# Tuning a minibinder against a WG repeat-containing protein

The target was a WG repeat-containing protein from Flavobacterium.

Target sequence: MKKMFLLLLILNHFSVFSQTEKLSYYIEKDSLLGVKNQDGKIIIPASNTIVPSIYDGILQEELKENILFFWVAKEDFKGYDRNGNYLFEPYLFDAGVDDFSESLMRFTENKKLGFADRNGNKIISAKYDWASSMDFGFAQYCQGCYFDRSKDDEHPPLVGGTWGYIDKKGLEIVPTEKRNHPKDFETENHQFIPYQFQYNNQEKQILDFFEKRKDQIIKIYKIDCIVKDLYFEIVQQPSKLEPYYTVKTFEVCDHYFHGANETYDDYKIFKVSQDGKEFYVSYIDLVNRKKYSEYVERKIQVDKWIKKNSKRTKH

Starting binder: MKLELEVLGSRAYVDVRYERLEELWLVDARVFYRGRRYRFKFAIVGKRTSIEEIRRVLEKRLAE

Backbone model:
């Protein structure tokens, strides 16, 4: 018995060599931001300026992101992993670092755009002069295009070059001349981007939950068009970092197609547990109904959210 | 929308979004004022707001 207990301790000792550090911000003089671990070890030196999206009072909060973005003192944003290793420069959009869209974000390298995942892996190498964010499983890109500042120095149009479409793996998508699937996306040139999503049986069951509730959700969103539909697409799989499916909505109308903004349209993005049994949405709850109210962001079951908002659709 | 505002001589970093269902402007503001860090989260009820209205609320919150 004592010898078996000793062997179990030795085996357990060897299996404990891997551990996840807890990271937090620290600030030095002149508001320079850095990152330390739970032992006070400097992971990223406090030489970075304050980044607007992550500046606030997070000194007390644990950093759980796999990519840490900082504005380094050259007016360049830099992305680092949790060990303090440099990853890439993010694409800058709307006065800040690009948002993840359908599990990918844009990054820049040698003045070209590529796409990276939430772990900081470069999924699509930097080779485009411009690319859109991923939306409905694809992105538009151009190569050899440029901003023509001779026409508008403040808001120059993007002109020239070769234009195309890529999927989330960076593979070229060839538009078709006719619709071959009901969900093929029609381009401005009246060509069709083949429907990009494929699902296993559990994912189909997840989407069936939303399909059964589609008419109720359409009413809550108050989609204002004659011919209307709502698509539900799984745009992110569960991972260790985020153990949920992410379901994104696409509002379909007679003359436009609009995917939800994953950063700003919380109630149009759903989270589903890894076992496919729990369905959540973010909900804004006001502390009071005064002109200036504090609010709390809650995560509730979709069926409860539908019930609440079905009673409140009197606007 | 991410904004940078001046509030009582200090920089404020403000994330603003419109929640169409309840007709709310959701504000999440981070202000580094007189060596201290503040975070103010509030909703402005209604269909419309302005940068000046947001600034006035922040000024009031800092005075408290």
């Amino acid at each position: 018995m004592k010898k078996m207990f000793l062997l179990l301790l030795i085996l357990n000792h060897f299996s404990v060599f891997s551990q996840t550090e807890k990271l937090s911000y620290y600030i030095e003089k002149d508001s320079l931001l850095g990152v330390k671990n739970q032992d006070g070890k400097i992971i990223i030196p406090a030489s970075n300026t304050i980044v607007p999206s992550i500046y606030d009072g997070i000194l007390q909060e644990e950093l759980k992101e796999n990519i840490l973005f900082f504005w380094v003192a050259k007016e360049d944003f830099k992305g680092y992993d949790r060990n303090g290793n440099y990853l890439f420069e993010p694409y800058l959009f709307d006065a800040g670092v690009d948002d993840f869209s359908e599990s990918l974000m844009r990054f820049t390298e040698n003045k070209k755009l590529g796409f990276a995942d939430r772990n900081g892996n470069k999924i699509i190498s930097a080779k485009y002069d411009w690319a859109s964010s991923m939306d409905f499983g694809f992105a538009q890109y151009c190569q050899g295009c440029y901003f023509d500042r001779s026409k508008d120095d403040e808001h120059p149009p993007l002109v020239g070059g070769t234009w195309g479409y890529i999927d989330k793996k960076g593979l070229e998508i060839v538009p078709t001349e006719k619709r071959n699937h009901p969900k093929d996306f029609e381009t401005e040139n009246h060509q069709f981007i083949p429907y990009q999503f494929q699902y296993n049986n559990q994912e189909k069951q997840i989407l069936d939950f939303f399909e059964k509730r589609k008419d109720q959700i359409i009413k809550i969103y108050k989609i204002d068009c004659i011919v209307k539909d709502l698509y539900f697409e799984i745009v992110q799989q569960p991972s260790k970092l985020e153990p949920y499916y992410t379901v994104k909505t696409f509002e379909v109308c007679d003359h436009y197609f609009h995917g939800a903004n994953e950063t700003y349209d919380d109630y149009k993005i759903f989270k589903v547990s890894q076992d496919g049994k729990e369905f959540y949405v973010s909900y804004i709850d006001l502390v009071n109904r005064k002109k200036y109210s504090e609010y709390v962001e809650r995560k509730i079951q979709v069926d409860k959210w539908i019930k609440k908002n079905s009673k409140r659709t009197k606007h | 929308m991410k904004l940078e505002l001046e509030v009582l001589g200090s920089r404020a970093y403000v994330d603003v979004r419109y929640e169409r269902l309840e007709e709310l402007w959701l504000v999440d503001a981070r202000v580094f004022y007189r060596g201290r860090r503040y975070r103010f989260k509030f909703a402005i009820v209604g269909k419309r707001t302005s940068i000046e209205e947001i600034r006035r609320v922040l000024e009031k919150r800092l005075a408290e």

All structures and binding effects here were computed, so they are plausible estimates rather than measurements.

## 1. R37F and R39H

Both changes lay in binder strand 4, where Arg37 rested against target Tyr55, Asp56 and Gly57, and Arg39 grazed target Glu61. With both installed, the candidate was predicted to be a superior binder and became the template, the design carrying the next changes.

Phe37 retained contact with target Tyr55, while His39 found no lasting partner. Elsewhere, binder Lys2 gained a hydrogen bond to the target's Val97 backbone, and binder Asp15 one to target Tyr264. The binder may have settled differently, but neither change could be credited alone.

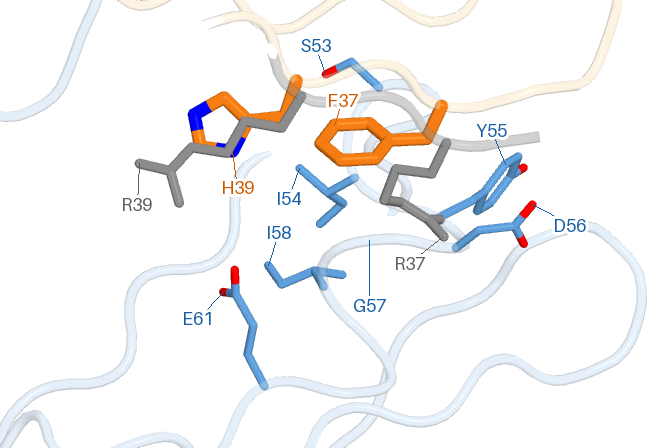
R37F and R39H, with old side chains gray, new ones orange, and target residues including Tyr55, Asp56 and Glu61 blue. Dashes in these pictures mark polar contacts in a single prediction; the text goes by what most predictions agree on, which may be fewer bonds.

## 2. M1K and A43Y

Binder Met1, in strand 1, brushed target Tyr264, and Ala43, in strand 4, shared a backbone hydrogen bond with target Ser293. Predicted binding after these changes was far worse than that of the template, which was kept.

The candidate could not be placed reliably. A tyrosine may have crowded the paired backbones, although M1K could also have contributed.

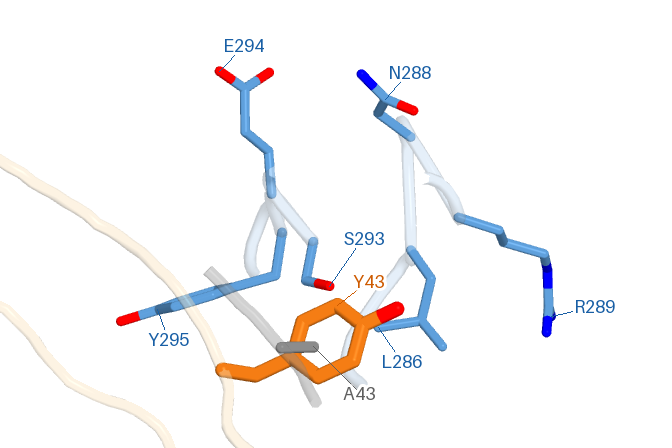
A43Y beside target Ser293, Glu294 and Tyr295.

## 3. E19N

Glu19, in binder strand 2, lay against target Tyr267. When binding was modelled for E19N, the result was a gain, and this candidate became the template.

Asn19 kept that contact and hydrogen-bonded to target Asp266, while binder Leu21 reached target Asn309. A neutral amide probably suited the neighboring aspartate better than another negative charge did.

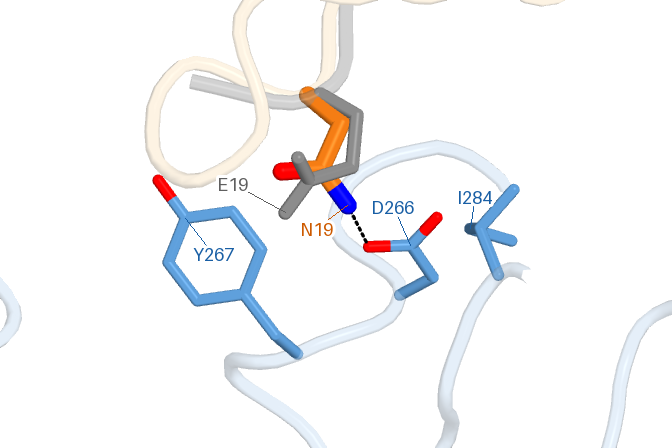
E19N beside target Asp266, Tyr267 and Ile284.

## 4. F37V and I44L

In binder strand 4, Phe37 now touched target Ile50, and Ile44 touched target Tyr292. Together, the changes worsened predicted binding and were dropped.

Val37 met target Ile54, and Leu44 stayed on Tyr292. New salt bridges from binder Glu53 and Arg61 to target Lys291 and Glu294, respectively, did not compensate. Hydrophobic fit may have suffered at either changed position.

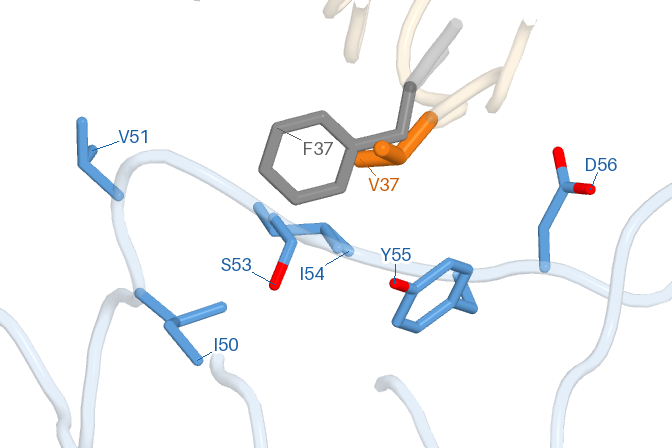
F37V beside target Ile50, Val51 and Ile54.

## 5. E22Q

Glu22, in a binder loop, formed a salt bridge with target Arg312. With E22Q installed, the candidate was expected to bind better and became the template.

Gln22 nestled against target Tyr283 and Ile284 and hydrogen-bonded to the Ile284 backbone, while binder Arg30 lost contact with target Ser53. Unlike charged glutamate, glutamine can donate a hydrogen bond, and this close fit apparently outweighed the salt bridge.

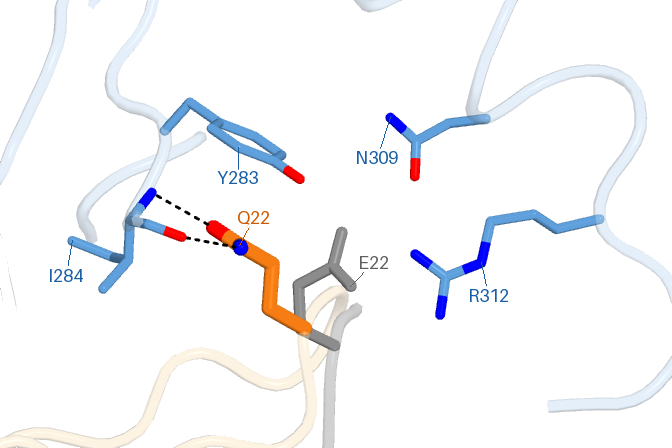
E22Q beside target Tyr283, Ile284 and Arg312.

## 6. H39R

This change restored arginine in binder strand 4, where His39 now leaned on target Ile58. Computed binding was on par with that of the template, which stayed.

Arg39 contacted target Tyr55 and formed a salt bridge with Glu61, apparently an even trade.

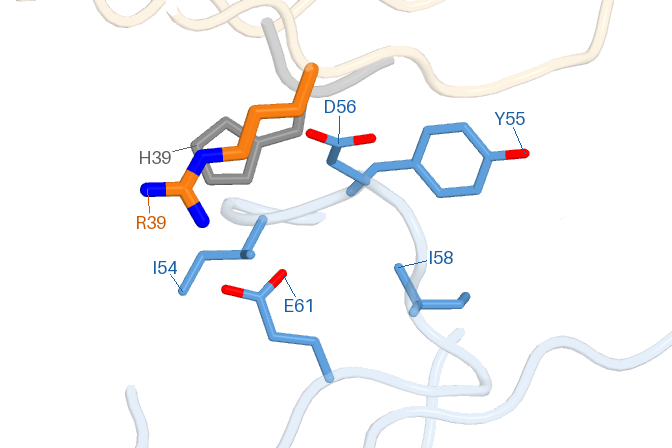
H39R beside target Tyr55, Ile58 and Glu61.

## 7. F32H

Phe32, in binder strand 3, only skimmed target Ile50. Modelling the binding of F32H gave parity with the template, so the change was not adopted.

His32 had no consistent target contact, suggesting a peripheral position.

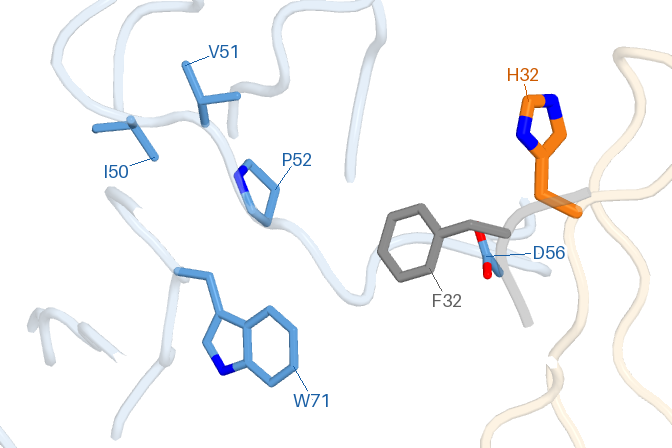
F32H near target Ile50, Pro52 and Trp71.

## 8. E4G and R61N

Binder Glu4, in strand 1, sat against target Ala95, and Arg61, in the helix, grazed target Tyr292. The pair left predicted binding essentially alone and was set aside.

Gly4 scarcely reached Ala95, and Asn61 had no regular partner. The binder's Gly35 backbone gained a hydrogen bond to target Ser31, and binder Ala43 met target Tyr295, perhaps offsetting small losses.

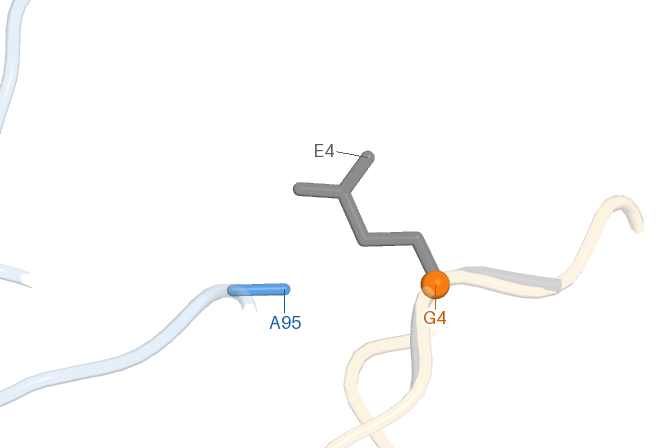
E4G beside target Ala95.

## 9. F37V

Binder Phe37 rested on target Val51 and Pro52 in this template. With only F37V installed, the candidate was predicted to be an equivalent binder, and the template stood.

Val37 touched target Ile27, and binder Ala43 again met target Tyr295. This tolerance pointed to I44L as the likelier cause of candidate 4's loss, although the templates differed.

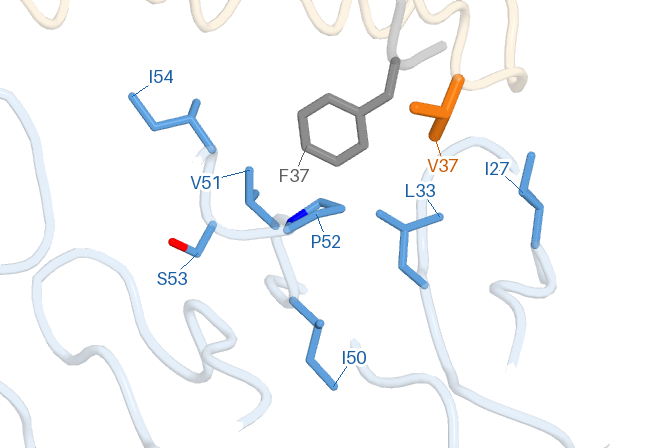
F37V beside target Ile27, Val51 and Pro52.

## 10. F32Y

This change added a hydroxyl to binder Phe32, which lightly touched target Ile50. Predicted binding afterward matched that of the template, which was retained.

Tyr32 found no stable partner, and binder Lys2 lost its hydrogen bond to the target's Val97 backbone. Neither that bond nor position 32 seemed decisive.

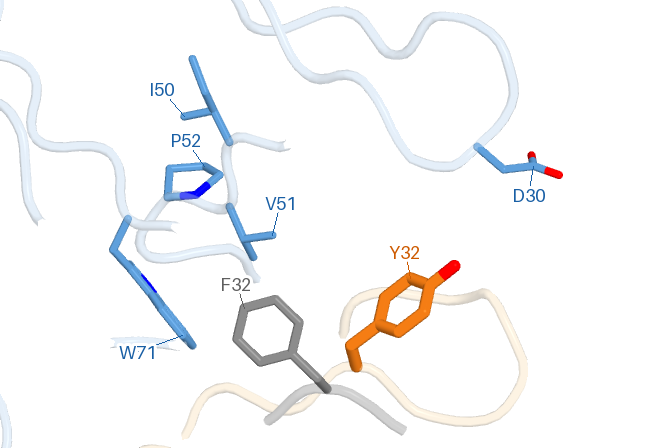
F32Y near target Asp30, Ile50 and Trp71.

## 11. F37R and K41L

In binder strand 4, Phe37 contacted target Val51 and Pro52, and Lys41 lay against target Tyr295. When binding was modelled, the result was a large loss, and both changes were discarded.

The binder docked differently. Arg37 formed a salt bridge with target Glu186 and hydrogen bonds to the Glu186 and His255 backbones. Leu41 met target Trp130, Leu158 and Trp163, pairing backbones with Leu158. The move suggested that the original site had become less favorable.

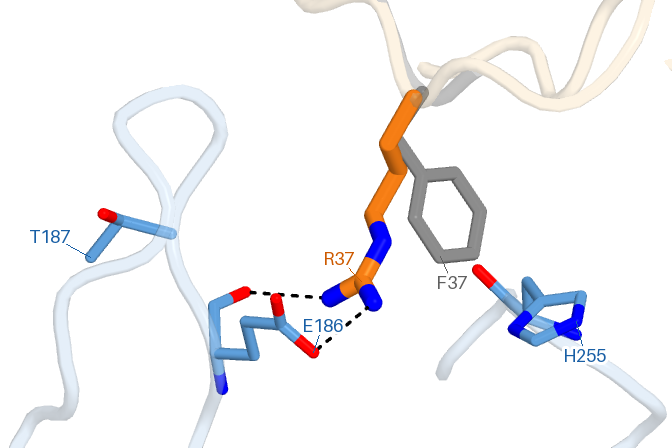
F37R beside target Glu186, Thr187 and His255, with the old binder overlaid on the new pose.

## 12. K2F

Lys2, in binder strand 1, touched target Asp94 and Ala95, hydrogen-bonded to the Val97 backbone and formed a salt bridge with Asp99. K2F left computed binding about the same and was not kept.

Phe2 retained only the Ala95 contact. The contacts did not explain why losing the rest cost so little.

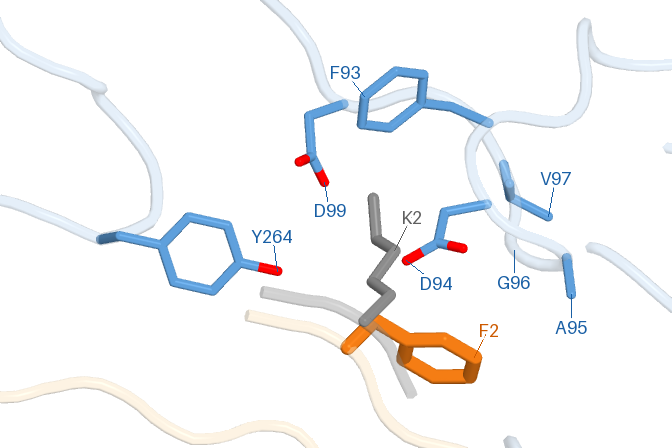
K2F beside target Asp94, Ala95, Val97 and Asp99.

## 13. E4D

This change shortened binder Glu4, which touched target Ala95. With E4D installed, the candidate was expected to bind equally well, and the template remained.

Asp4 no longer reached the target consistently. As with glycine here, the Ala95 contact appeared dispensable.

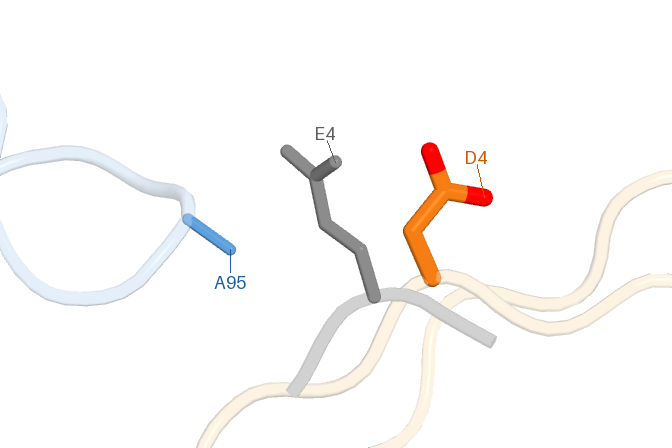
E4D near target Ala95.

## 14. F37R

Binder Phe37, on target Val51 and Pro52, was now changed to arginine by itself. Predicted binding was level with that of the template, which stayed.

Arg37 met target Leu59. Binder Arg61 gained a hydrogen bond to the target's Tyr292 backbone, while the binder's Val45 backbone lost one to target Lys291. Candidate 11's loss therefore probably required K41L, alone or in combination.

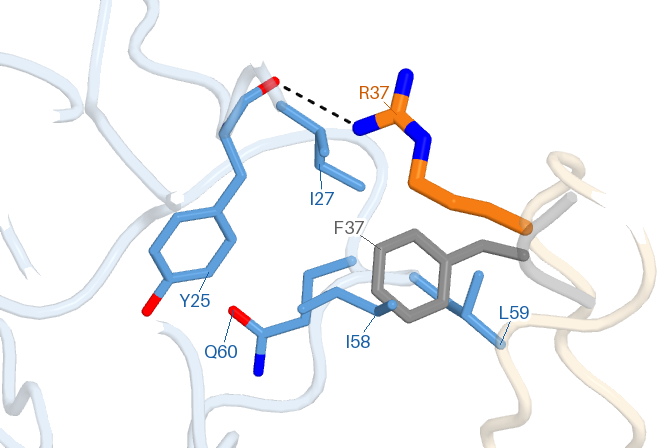
F37R beside target Ile58, Leu59 and Gln60, with the old binder overlaid on the new pose.

## 15. L24F

Leu24, in binder strand 3, fitted against target Ile284 and Leu286. Modelled binding for L24F showed a large loss relative to the template, so leucine stayed.

Phe24 touched the same residues, but binder Gln22 lost its packing against target Tyr283 and Ile284, and binder Arg17 its salt bridge to target Glu297. Binder Val45 gained contact with target Lys290, while binder Arg20 approached the like-charged target Lys268. The larger ring probably pushed neighboring contacts out of place.

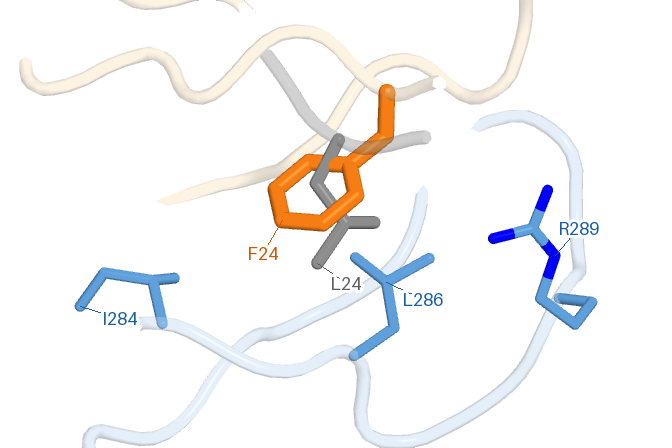
L24F beside target Ile284, Leu286 and Arg289.

## 16. Q22L

The binder's loop residue Gln22 touched target Tyr283 and Ile284 and hydrogen-bonded to the latter's backbone. Q22L worsened predicted binding and was dropped.

Leu22 kept only the packing against Ile284. Since glutamate had also done worse than glutamine, the hydrogen-donating amide probably mattered.

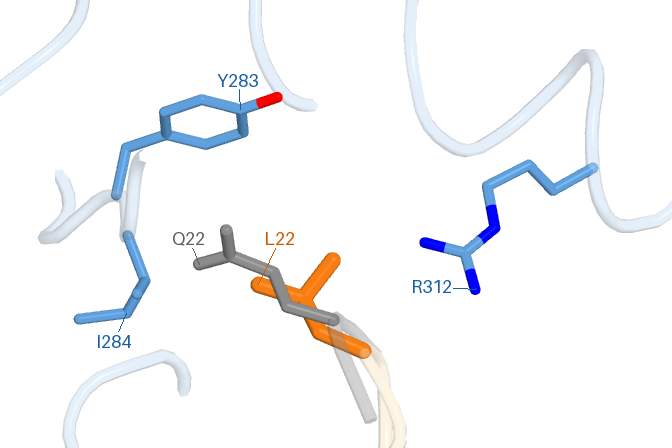
Q22L beside target Tyr283, Ile284 and Arg312.

## 17. R11N

Arg11, in binder strand 2, had no persistent target contact. With R11N installed, the candidate was predicted to be an equivalent binder and was not adopted.

Asn11 likewise found no partner. Binder Arg20 lost its salt bridge to target Asp224, apparently at little cost.

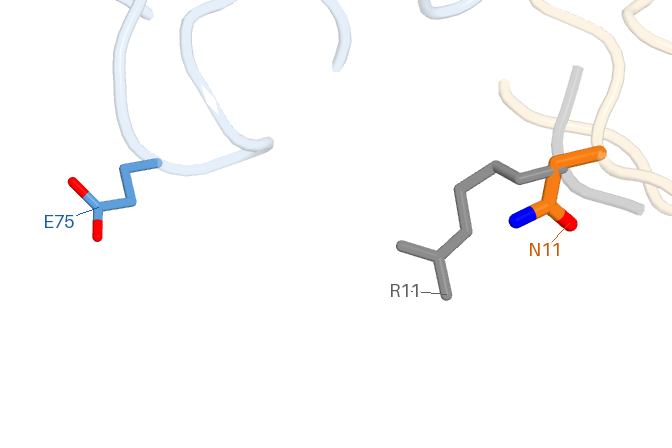
R11N with target Glu75.

## What this target wants from a binder

The best design was candidate 5, carrying E19N, E22Q, R37F and R39H. It was predicted to bind far better than the starting binder, with a confidently modelled interface.

Final binder: MKLELEVLGSRAYVDVRYNRLQELWLVDARVFYRGRFYHFKFAIVGKRTSIEEIRRVLEKRLAE

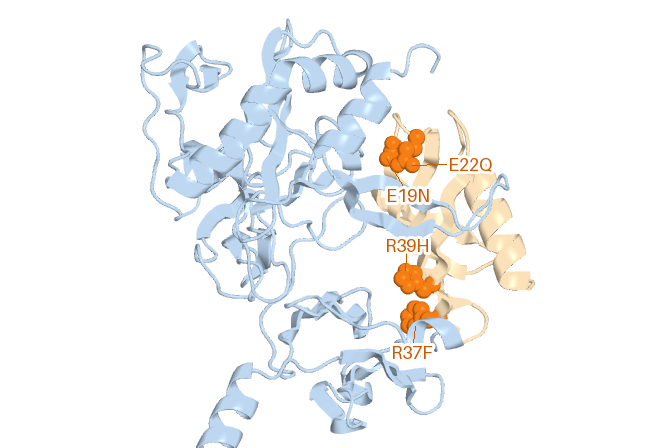
The final complex, with the target pale blue, the binder pale orange and the changed side chains as orange spheres.

The predictions favored neutral amides at binder positions 19 and 22, beside target Asp266 and the Ile284 backbone, respectively. They also favored leucine over a larger ring at binder position 24, against target Ile284 and Leu286.

Binder strand 4 appeared to be another anchor, with Ala43 and Val45 pairing backbones with target Ser293 and Lys291, and Lys41 and Ile44 resting on target Tyr295 and Tyr292. Paired changes indirectly supported keeping lysine at 41, a small side chain at 43 and isoleucine at 44. Binder Arg17 formed salt bridges with target Asp266 and Glu297 but was never varied.

Binder positions 2, 4, 11, 32, 37, 39 and 61 tolerated substitution, and even the first two changes could each be reversed alone without clear cost. The predictions argued against glutamate at 19 or 22, leucine at 22 and phenylalanine at 24, and less certainly against disturbing positions 41, 43 and 44.